Student: What is the target, and where does the binder sit?

Tutor: It is a cyclic-phosphate processing Receiver domain-containing protein from an unclassified Caudoviricetes virus. The binder, a nanobody, sits against a helix and a neighbouring strand. All structures and binding effects here are computed, not measured.

Student: These are the sequences, numbered sequentially rather than by an antibody scheme.

Target: MKIWVDDERPMPWTDGIRDITRIHATTSEEAIQWLEAWRRNNAQRDRPLGYMVDEVSLDHDLGGDDTGMKVLDWMIEHEVWPQELTIHTSNPPARKQMLAAANAEAPEWVNISVIYDHLKKEDSE

Starting binder: EVQLVESGGGLVQAGGSLGLSCSASGLTFSSEVTGWYRQAPGKQREFVASITDDGFAIYADTVKGRFTISRDNAKNTVYLQMNSLKPEDTAVYYCSSEDEDFRRYWGQGTLVTVSS

Backbone model:
Amino acid sequence: MKIWVDDERPMPWTDGIRDITRIHATTSEEAIQWLEAWRRNNAQRDRPLGYMVDEVSLDHDLGGDDTGMKVLDWMIEHEVWPQELTIHTSNPPARKQMLAAANAEAPEWVNISVIYDHLKKEDSE
Amino acid sequence: EVQLVESGGGLVQAGGSLGLSCSASGLTFSSEVTGWYRQAPGKQREFVASITDDGFAIYADTVKGRFTISRDNAKNTVYLQMNSLKPEDTAVYYCSSEDEDFRRYWGQGTLVTVSS
């Protein structure tokens, strides 16, 4: 399962892999409900959302008071992590805060990356 | 050419039930997710429920156990059955889905008013 958390911008993952569920979550609650559903169904035989969370990509500003930081906080609290965690916000203070929290709390096997609107993707290290 | 059309909105008493539908033209519900969202006056649009193309559903905490999302792929239609309605459920309800290029579309909305 791949989750794009953004209230406006479309998913960047173009077609080519049909057996991976791709989610565009426009709110933090929507993203959290998909992650919670995956966690609950991960032990199930049919695994309707797949074996793993392959990627979560977070914007920060999701409209009003809603933020991608809420999704990150939920992942930290419940110990649910993707193989790839990408921060794609164009908000520099928020990007720094989210990156610091992710680097401090994520297991070592989580790949953390940052995407800038005007720059190519950077590794968080 | 893509159109999403919500229907089934109206006035209902608290504790009542209402069924919404979302029909698509120019788009097959072939994306990973189709969802229902709502917006009350002066509030931000919020998530209500979503369903995958193979029928796996998720719900906002505020509607779990009261609302049911379902789909009929033969009719290219997604439904939201709303039970045990509360005045707080009063909002314009929108469906949203994506095409094969992950371009997101929104319906015009249908008004649900729940009176106490």

With the binder's glutamate 32 to glutamine, valine 33 to leucine and phenylalanine 56 to lysine, is it true that binding falls below the starting design's?

Tutor: True, predicted binding is far weaker, with no reliable pose. Phe56 originally lies against the target's Trp34, Ala37, Asn41, Pro48 and Leu49. A charged lysine may suit that largely hydrophobic patch poorly, though the other substitutions could contribute.

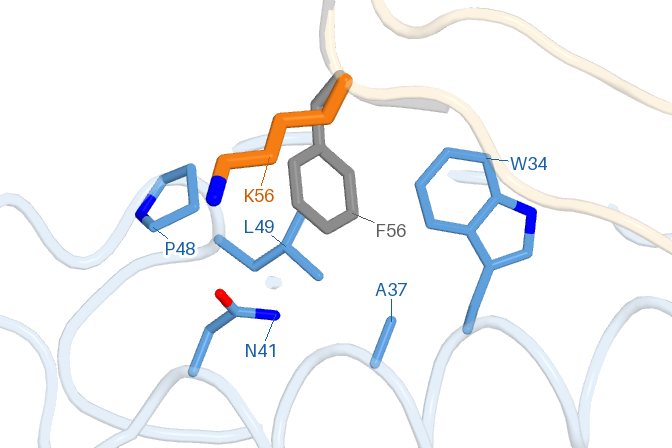
Phenylalanine 56 to lysine, overlaid on the earlier pose, with the old side chain gray, the new orange, and target Trp34, Pro48 and Leu49 blue. Only one of the repeated predictions is pictured each time, with dashes for its possible hydrogen bonds; the text counts only contacts that most of the models share.

Student: Do phenylalanine 56 to isoleucine, isoleucine 58 to leucine and tyrosine 59 to phenylalanine raise, lower or preserve binding?

Tutor: They lower predicted binding sharply, leaving the placement uncertain. Phe56 and Ile58 both touch the target's Trp34 beforehand, so hydrophobicity without the same shape may be insufficient.

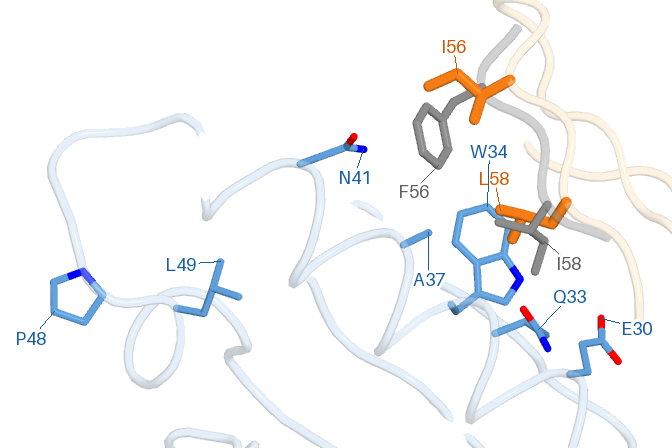
Phenylalanine 56 to isoleucine and isoleucine 58 to leucine, near target Gln33 and Trp34.

Student: Can threonine 52 to leucine, glutamate 98 to glutamine and arginine 104 to tyrosine outbind the start?

Tutor: No, the prediction falls far short, without a trustworthy pose. Glu98 and Arg104 originally hydrogen-bond to the target's His24, the arginine through its backbone. Disturbing both may loosen the hold on that strand.

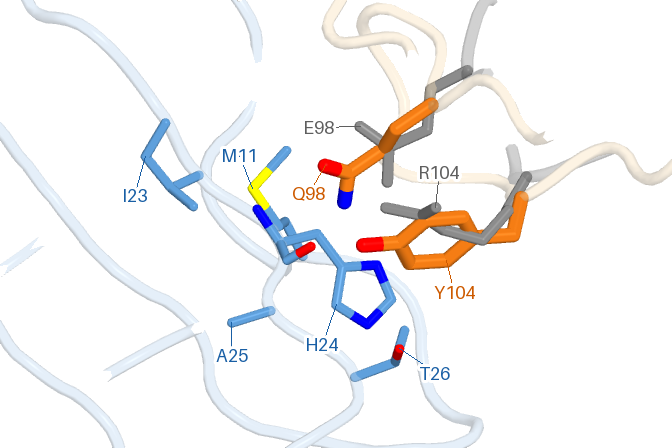
Glutamate 98 to glutamine and arginine 104 to tyrosine, overlaid near target His24.

Student: Is the binder worse after phenylalanine 56 to valine, isoleucine 58 to valine and arginine 104 to aspartate?

Tutor: Yes, much worse in the model, which cannot place it confidently. Valines offer the target's Trp34 less surface, and aspartate cannot donate arginine's hydrogen bond. Either could matter.

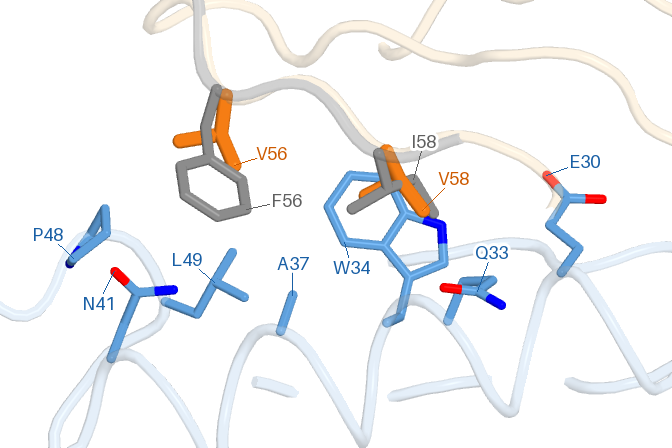
Phenylalanine 56 to valine and isoleucine 58 to valine, overlaid near target Trp34 and Ala37.

Student: True or false: threonine 52 to leucine, glutamate 98 to aspartate and phenylalanine 102 to methionine weaken binding?

Tutor: False, predicted binding improves, making this the best design so far. Leu52 keeps the target's Trp34 and adds Thr21. The shorter Asp98 retains the hydrogen bond to His24 and also nestles against it. Met102 keeps the target's Met11 and Thr14 but gives up Trp13 and Arg22. A closer fit may explain the gain, but no substitution earns individual credit.

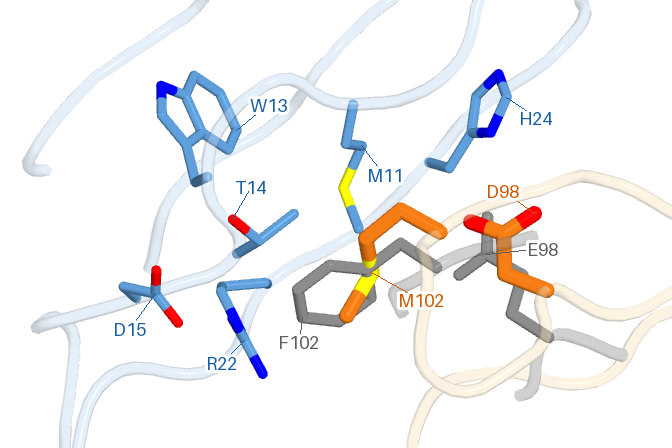
Glutamate 98 to aspartate and phenylalanine 102 to methionine, near target Met11, Thr14 and His24.

Student: From that design, which way do valine 33 to leucine, leucine 52 to isoleucine and tyrosine 59 to arginine move binding?

Tutor: Far down, by prediction, with no dependable pose. Val33 and Leu52 both touch the target's Trp34 beforehand, so added bulk and shifted branching might crowd it.

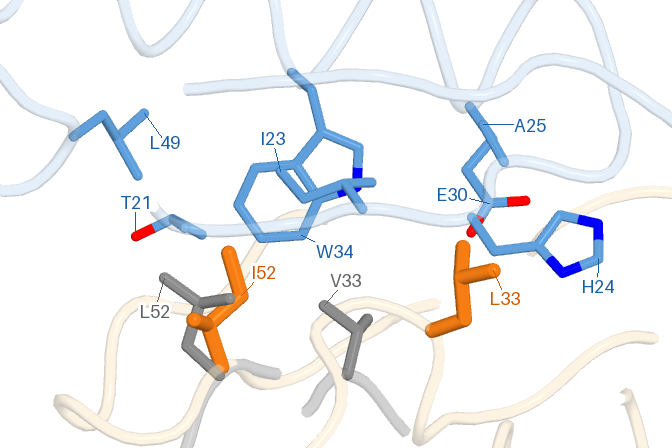
Valine 33 to leucine and leucine 52 to isoleucine, overlaid near target Ile23 and Trp34.

Student: Can valine 33 to glycine with leucine 52 to arginine beat the best design so far?

Tutor: Yes, it is predicted to bind better, and is carried forward. Gly33 gives up valine's packing on the target's Ile23 and Trp34. Arg52 retains Thr21 and Trp34, reaches Leu49, and hydrogen-bonds to Thr21 and the Pro48 backbone. Its long stem and polar tip suit such mixed surroundings. The binder's Glu32 also gains a backbone hydrogen bond with the target's His24, perhaps because glycine allows a closer approach.

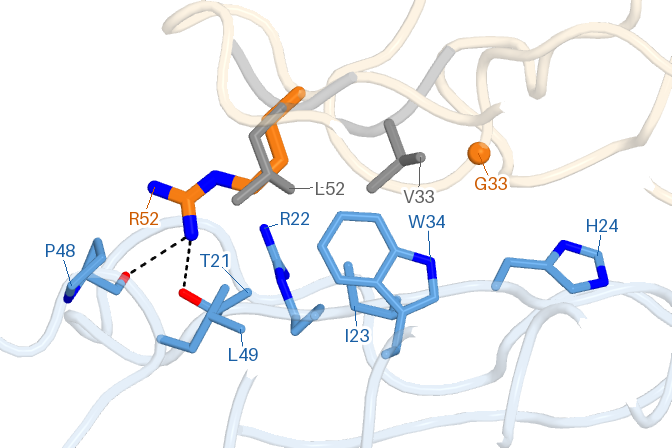
Valine 33 to glycine and leucine 52 to arginine, near target Thr21, Trp34 and Pro48.

Student: Is that design worse after aspartate 98 to glutamate and arginine 104 to leucine?

Tutor: Yes, predicted binding collapses, and the pose is uncertain. Glu98 is tolerated in the starting design, so suspicion falls on leucine, whose side chain cannot hydrogen-bond to the target's His24 backbone.

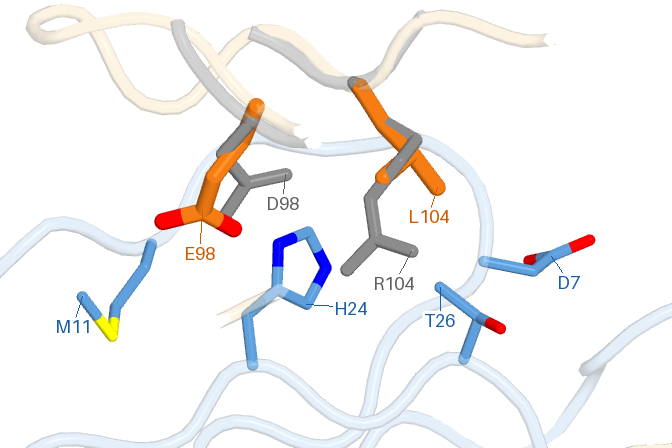
Aspartate 98 to glutamate and arginine 104 to leucine, overlaid near target His24.

Student: Is it true that glycine 33 to asparagine, serine 50 to glutamate and isoleucine 58 to tyrosine weaken binding?

Tutor: True, greatly, in a prediction with no settled pose. All three add bulk, two where Ser50 and Ile58 meet the target's Trp34. Glu50 might also repel the target's Glu30.

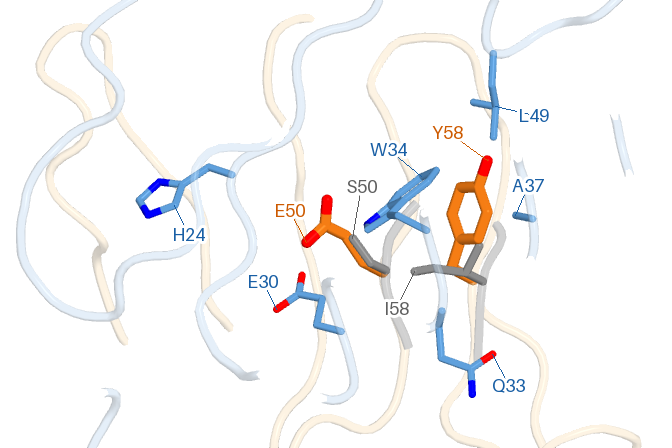
Serine 50 to glutamate and isoleucine 58 to tyrosine, overlaid near target Glu30 and Trp34.

Student: Do glycine 33 to arginine and serine 50 to threonine raise, lower or preserve binding?

Tutor: They lower predicted binding. Thr50 still meets the target's Trp34, while Arg33 only grazes Met11, Asp19 and Arg22. The binder's Glu32 loses its salt bridge to Arg22 and its packing on Met11, which new contacts with the target's Ile20 apparently cannot offset.

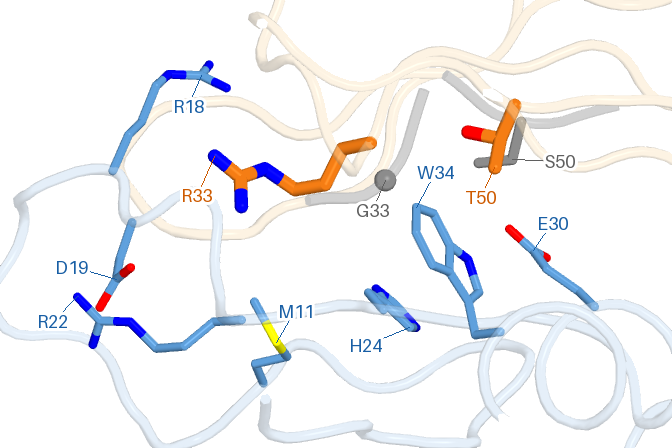
Glycine 33 to arginine and serine 50 to threonine, near target Arg22 and Trp34.

Student: Can glycine 33 to aspartate with phenylalanine 56 to leucine outbind the best design so far?

Tutor: No, it falls far short in the model, with no convincing pose. Leucine may cover the target's Trp34 patch less fully than phenylalanine, and aspartate puts a charge where glycine lies near the target's His24.

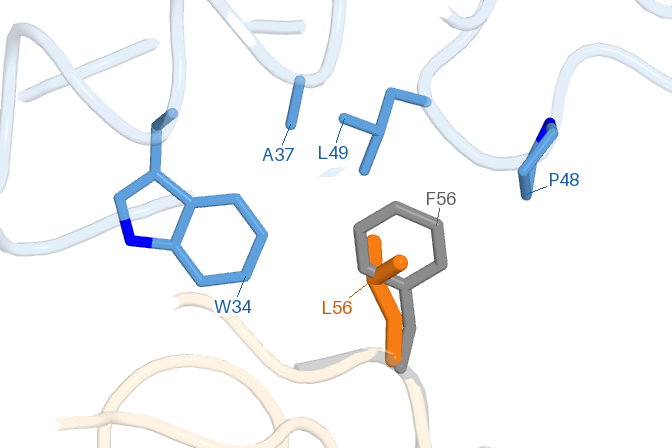
Phenylalanine 56 to leucine, overlaid near target Trp34, Ala37, Pro48 and Leu49.

Student: Is it worse after serine 50 to arginine, aspartate 98 to glutamine and methionine 102 to leucine?

Tutor: Yes, predicted binding is much worse. Arg50 gains a salt bridge to the target's Glu30 and a hydrogen bond to the His24 backbone, and Leu102 keeps Met11. But Gln98 loses aspartate's hydrogen bond to His24, and the binder's Glu32 loses its backbone bond there. New bonds seemingly do not repay those losses.

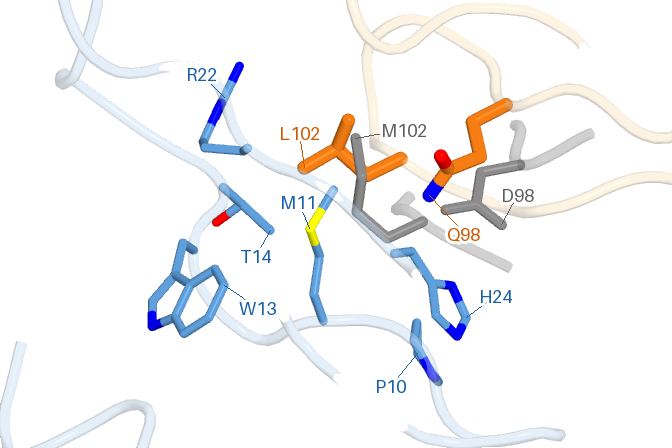
Aspartate 98 to glutamine and methionine 102 to leucine, near target Met11 and His24.

Student: True or false: isoleucine 58 to valine with aspartate 101 to tryptophan weakens binding?

Tutor: True, predicted binding drops steeply, without a reliable pose. Valine trims the side chain touching the target's Gln33 and Trp34. Asp101 only brushes the target's Pro10, so its contacts say little about tryptophan's effect.

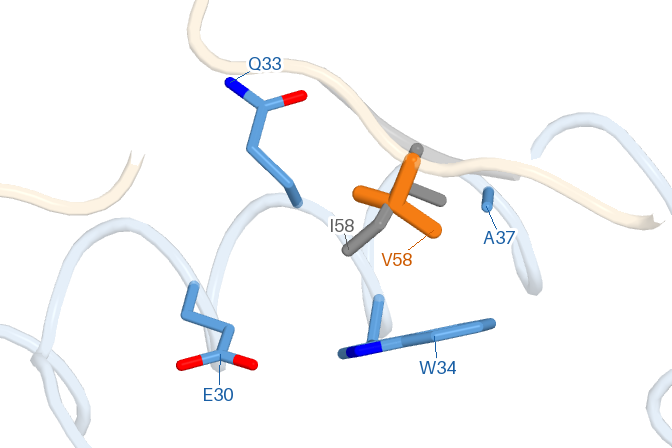
Isoleucine 58 to valine, overlaid near target Gln33 and Trp34.

Student: Do isoleucine 58 to leucine and aspartate 98 to serine help, hurt or change nothing?

Tutor: They hurt predicted binding badly, leaving the placement doubtful. Leucine reshapes the surface facing the target's Trp34, while uncharged serine may be too short to reach His24.

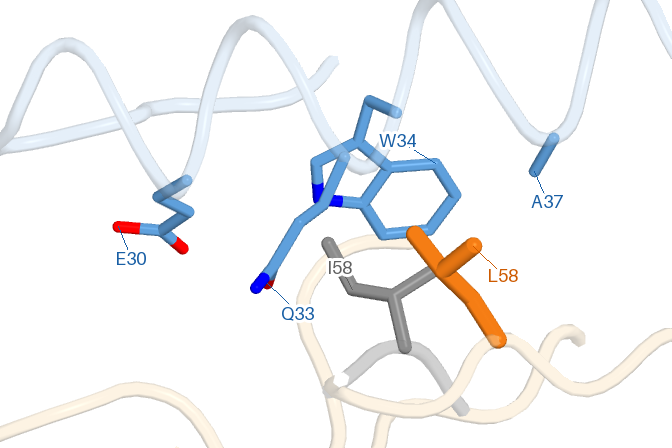
Isoleucine 58 to leucine, near target Gln33 and Trp34.

Student: Can aspartate 98 to tyrosine with methionine 102 to tryptophan beat the best design so far?

Tutor: No, it is predicted to bind far less well. Both rings touch the target's Met11, and they hydrogen-bond to the backbone of Arg22 and Trp13 respectively. Yet position 98 no longer hydrogen-bonds to His24, and the binder's Glu32 loses its salt bridge and backbone bond. The rings may displace a better arrangement.

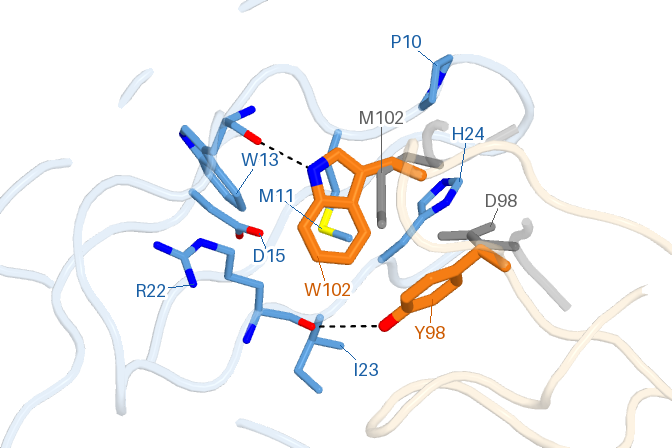
Aspartate 98 to tyrosine and methionine 102 to tryptophan, near target Met11, Arg22 and His24.

Student: Is the binder worse after arginine 52 to glutamate and aspartate 98 to arginine?

Tutor: Yes, far worse by prediction, with no credible pose. Both charges reverse. Glutamate cannot donate a hydrogen bond to the target's Pro48 backbone, and arginine cannot accept one from His24.

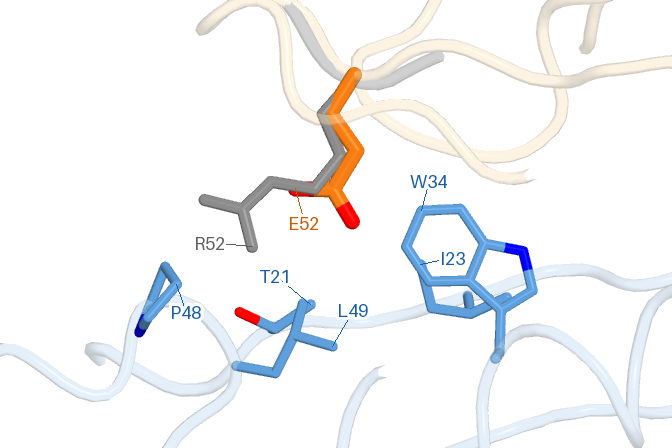
Arginine 52 to glutamate, overlaid near target Thr21, Trp34 and Pro48.

Student: Is it true that glutamate 32 to lysine, serine 50 to alanine and arginine 52 to glycine weaken binding?

Tutor: True, the modelled loss is large and the pose unresolved. Lysine likely repels the target's Arg22, glutamate's salt-bridge partner, while glycine removes the side chain spanning Thr21, Trp34 and Leu49.

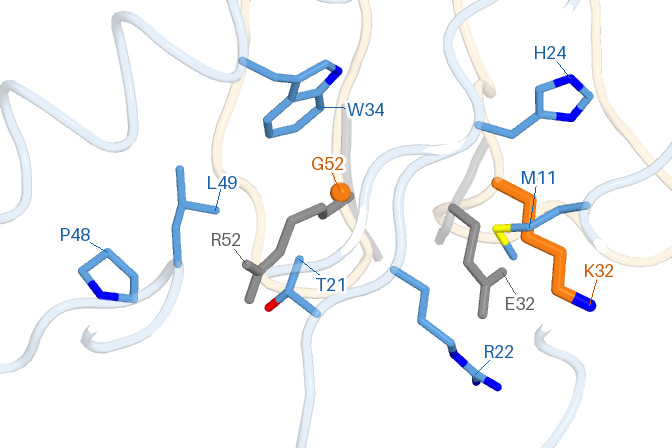
Glutamate 32 to lysine and arginine 52 to glycine, overlaid near target Thr21, Arg22 and Trp34.

Student: Do serine 50 to glutamate and arginine 52 to alanine raise, lower or preserve binding?

Tutor: They lower predicted binding greatly, with no secure pose. Alanine cannot make arginine's hydrogen bonds, and glutamate again brings negative charge near the target's Glu30.

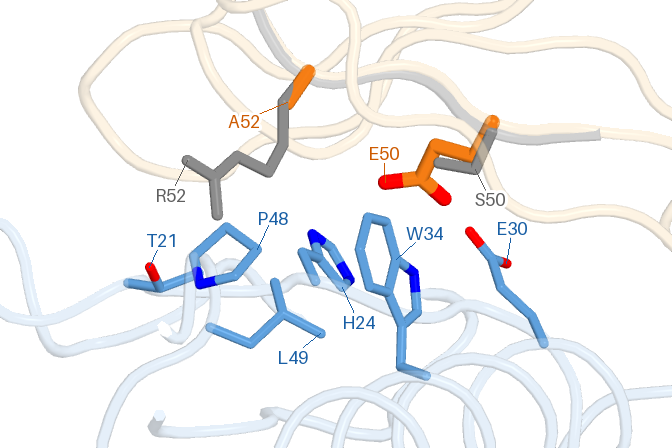
Serine 50 to glutamate and arginine 52 to alanine, overlaid near target Glu30, Trp34 and Pro48.

Student: Which design is best overall?

Tutor: The one from step seven, carrying Gly33, Arg52, Asp98 and Met102. Its interface is confidently modelled, and it is predicted to bind better than the start.

Final binder: EVQLVESGGGLVQAGGSLGLSCSASGLTFSSEGTGWYRQAPGKQREFVASIRDDGFAIYADTVKGRFTISRDNAKNTVYLQMNSLKPEDTAVYYCSSDDEDMRRYWGQGTLVTVSS

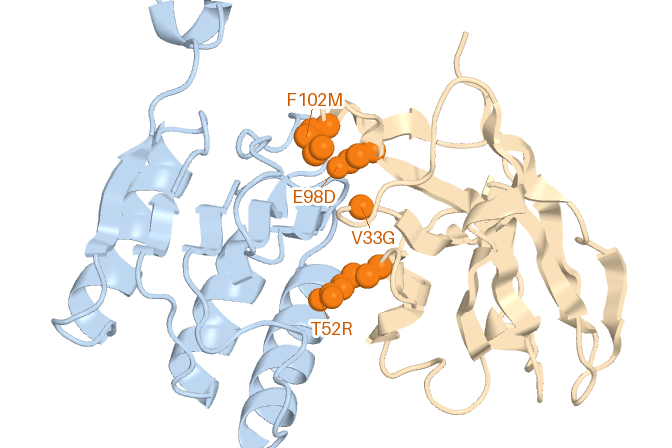
The final complex, target pale blue and binder pale orange, with side chains that differ from the start as orange spheres.

Student: What does this target want from a binder?

Tutor: Around the target's Trp34, the predictions favor aromatic Phe56, branched Ile58, small Ser50 and a long hydrogen-bond donor, Arg52. Along the target's strand, they favor Glu32 pairing with Arg22, and Asp98 and Arg104 bonding to His24, with glycine at 33 and flexible Met102 against the target's Met11. The binder's framework residues Tyr37, Phe47, Asp61 and Lys64 also hold the helix, though none is varied here.

The predictions disfavor replacing Phe56, Ile58 or Arg104, enlarging positions 33 or 50, reversing the charges at 32, 52 or 98, and trading the His24 bonds for bulk. Because every step combines substitutions, these preferences for individual positions remain inferences.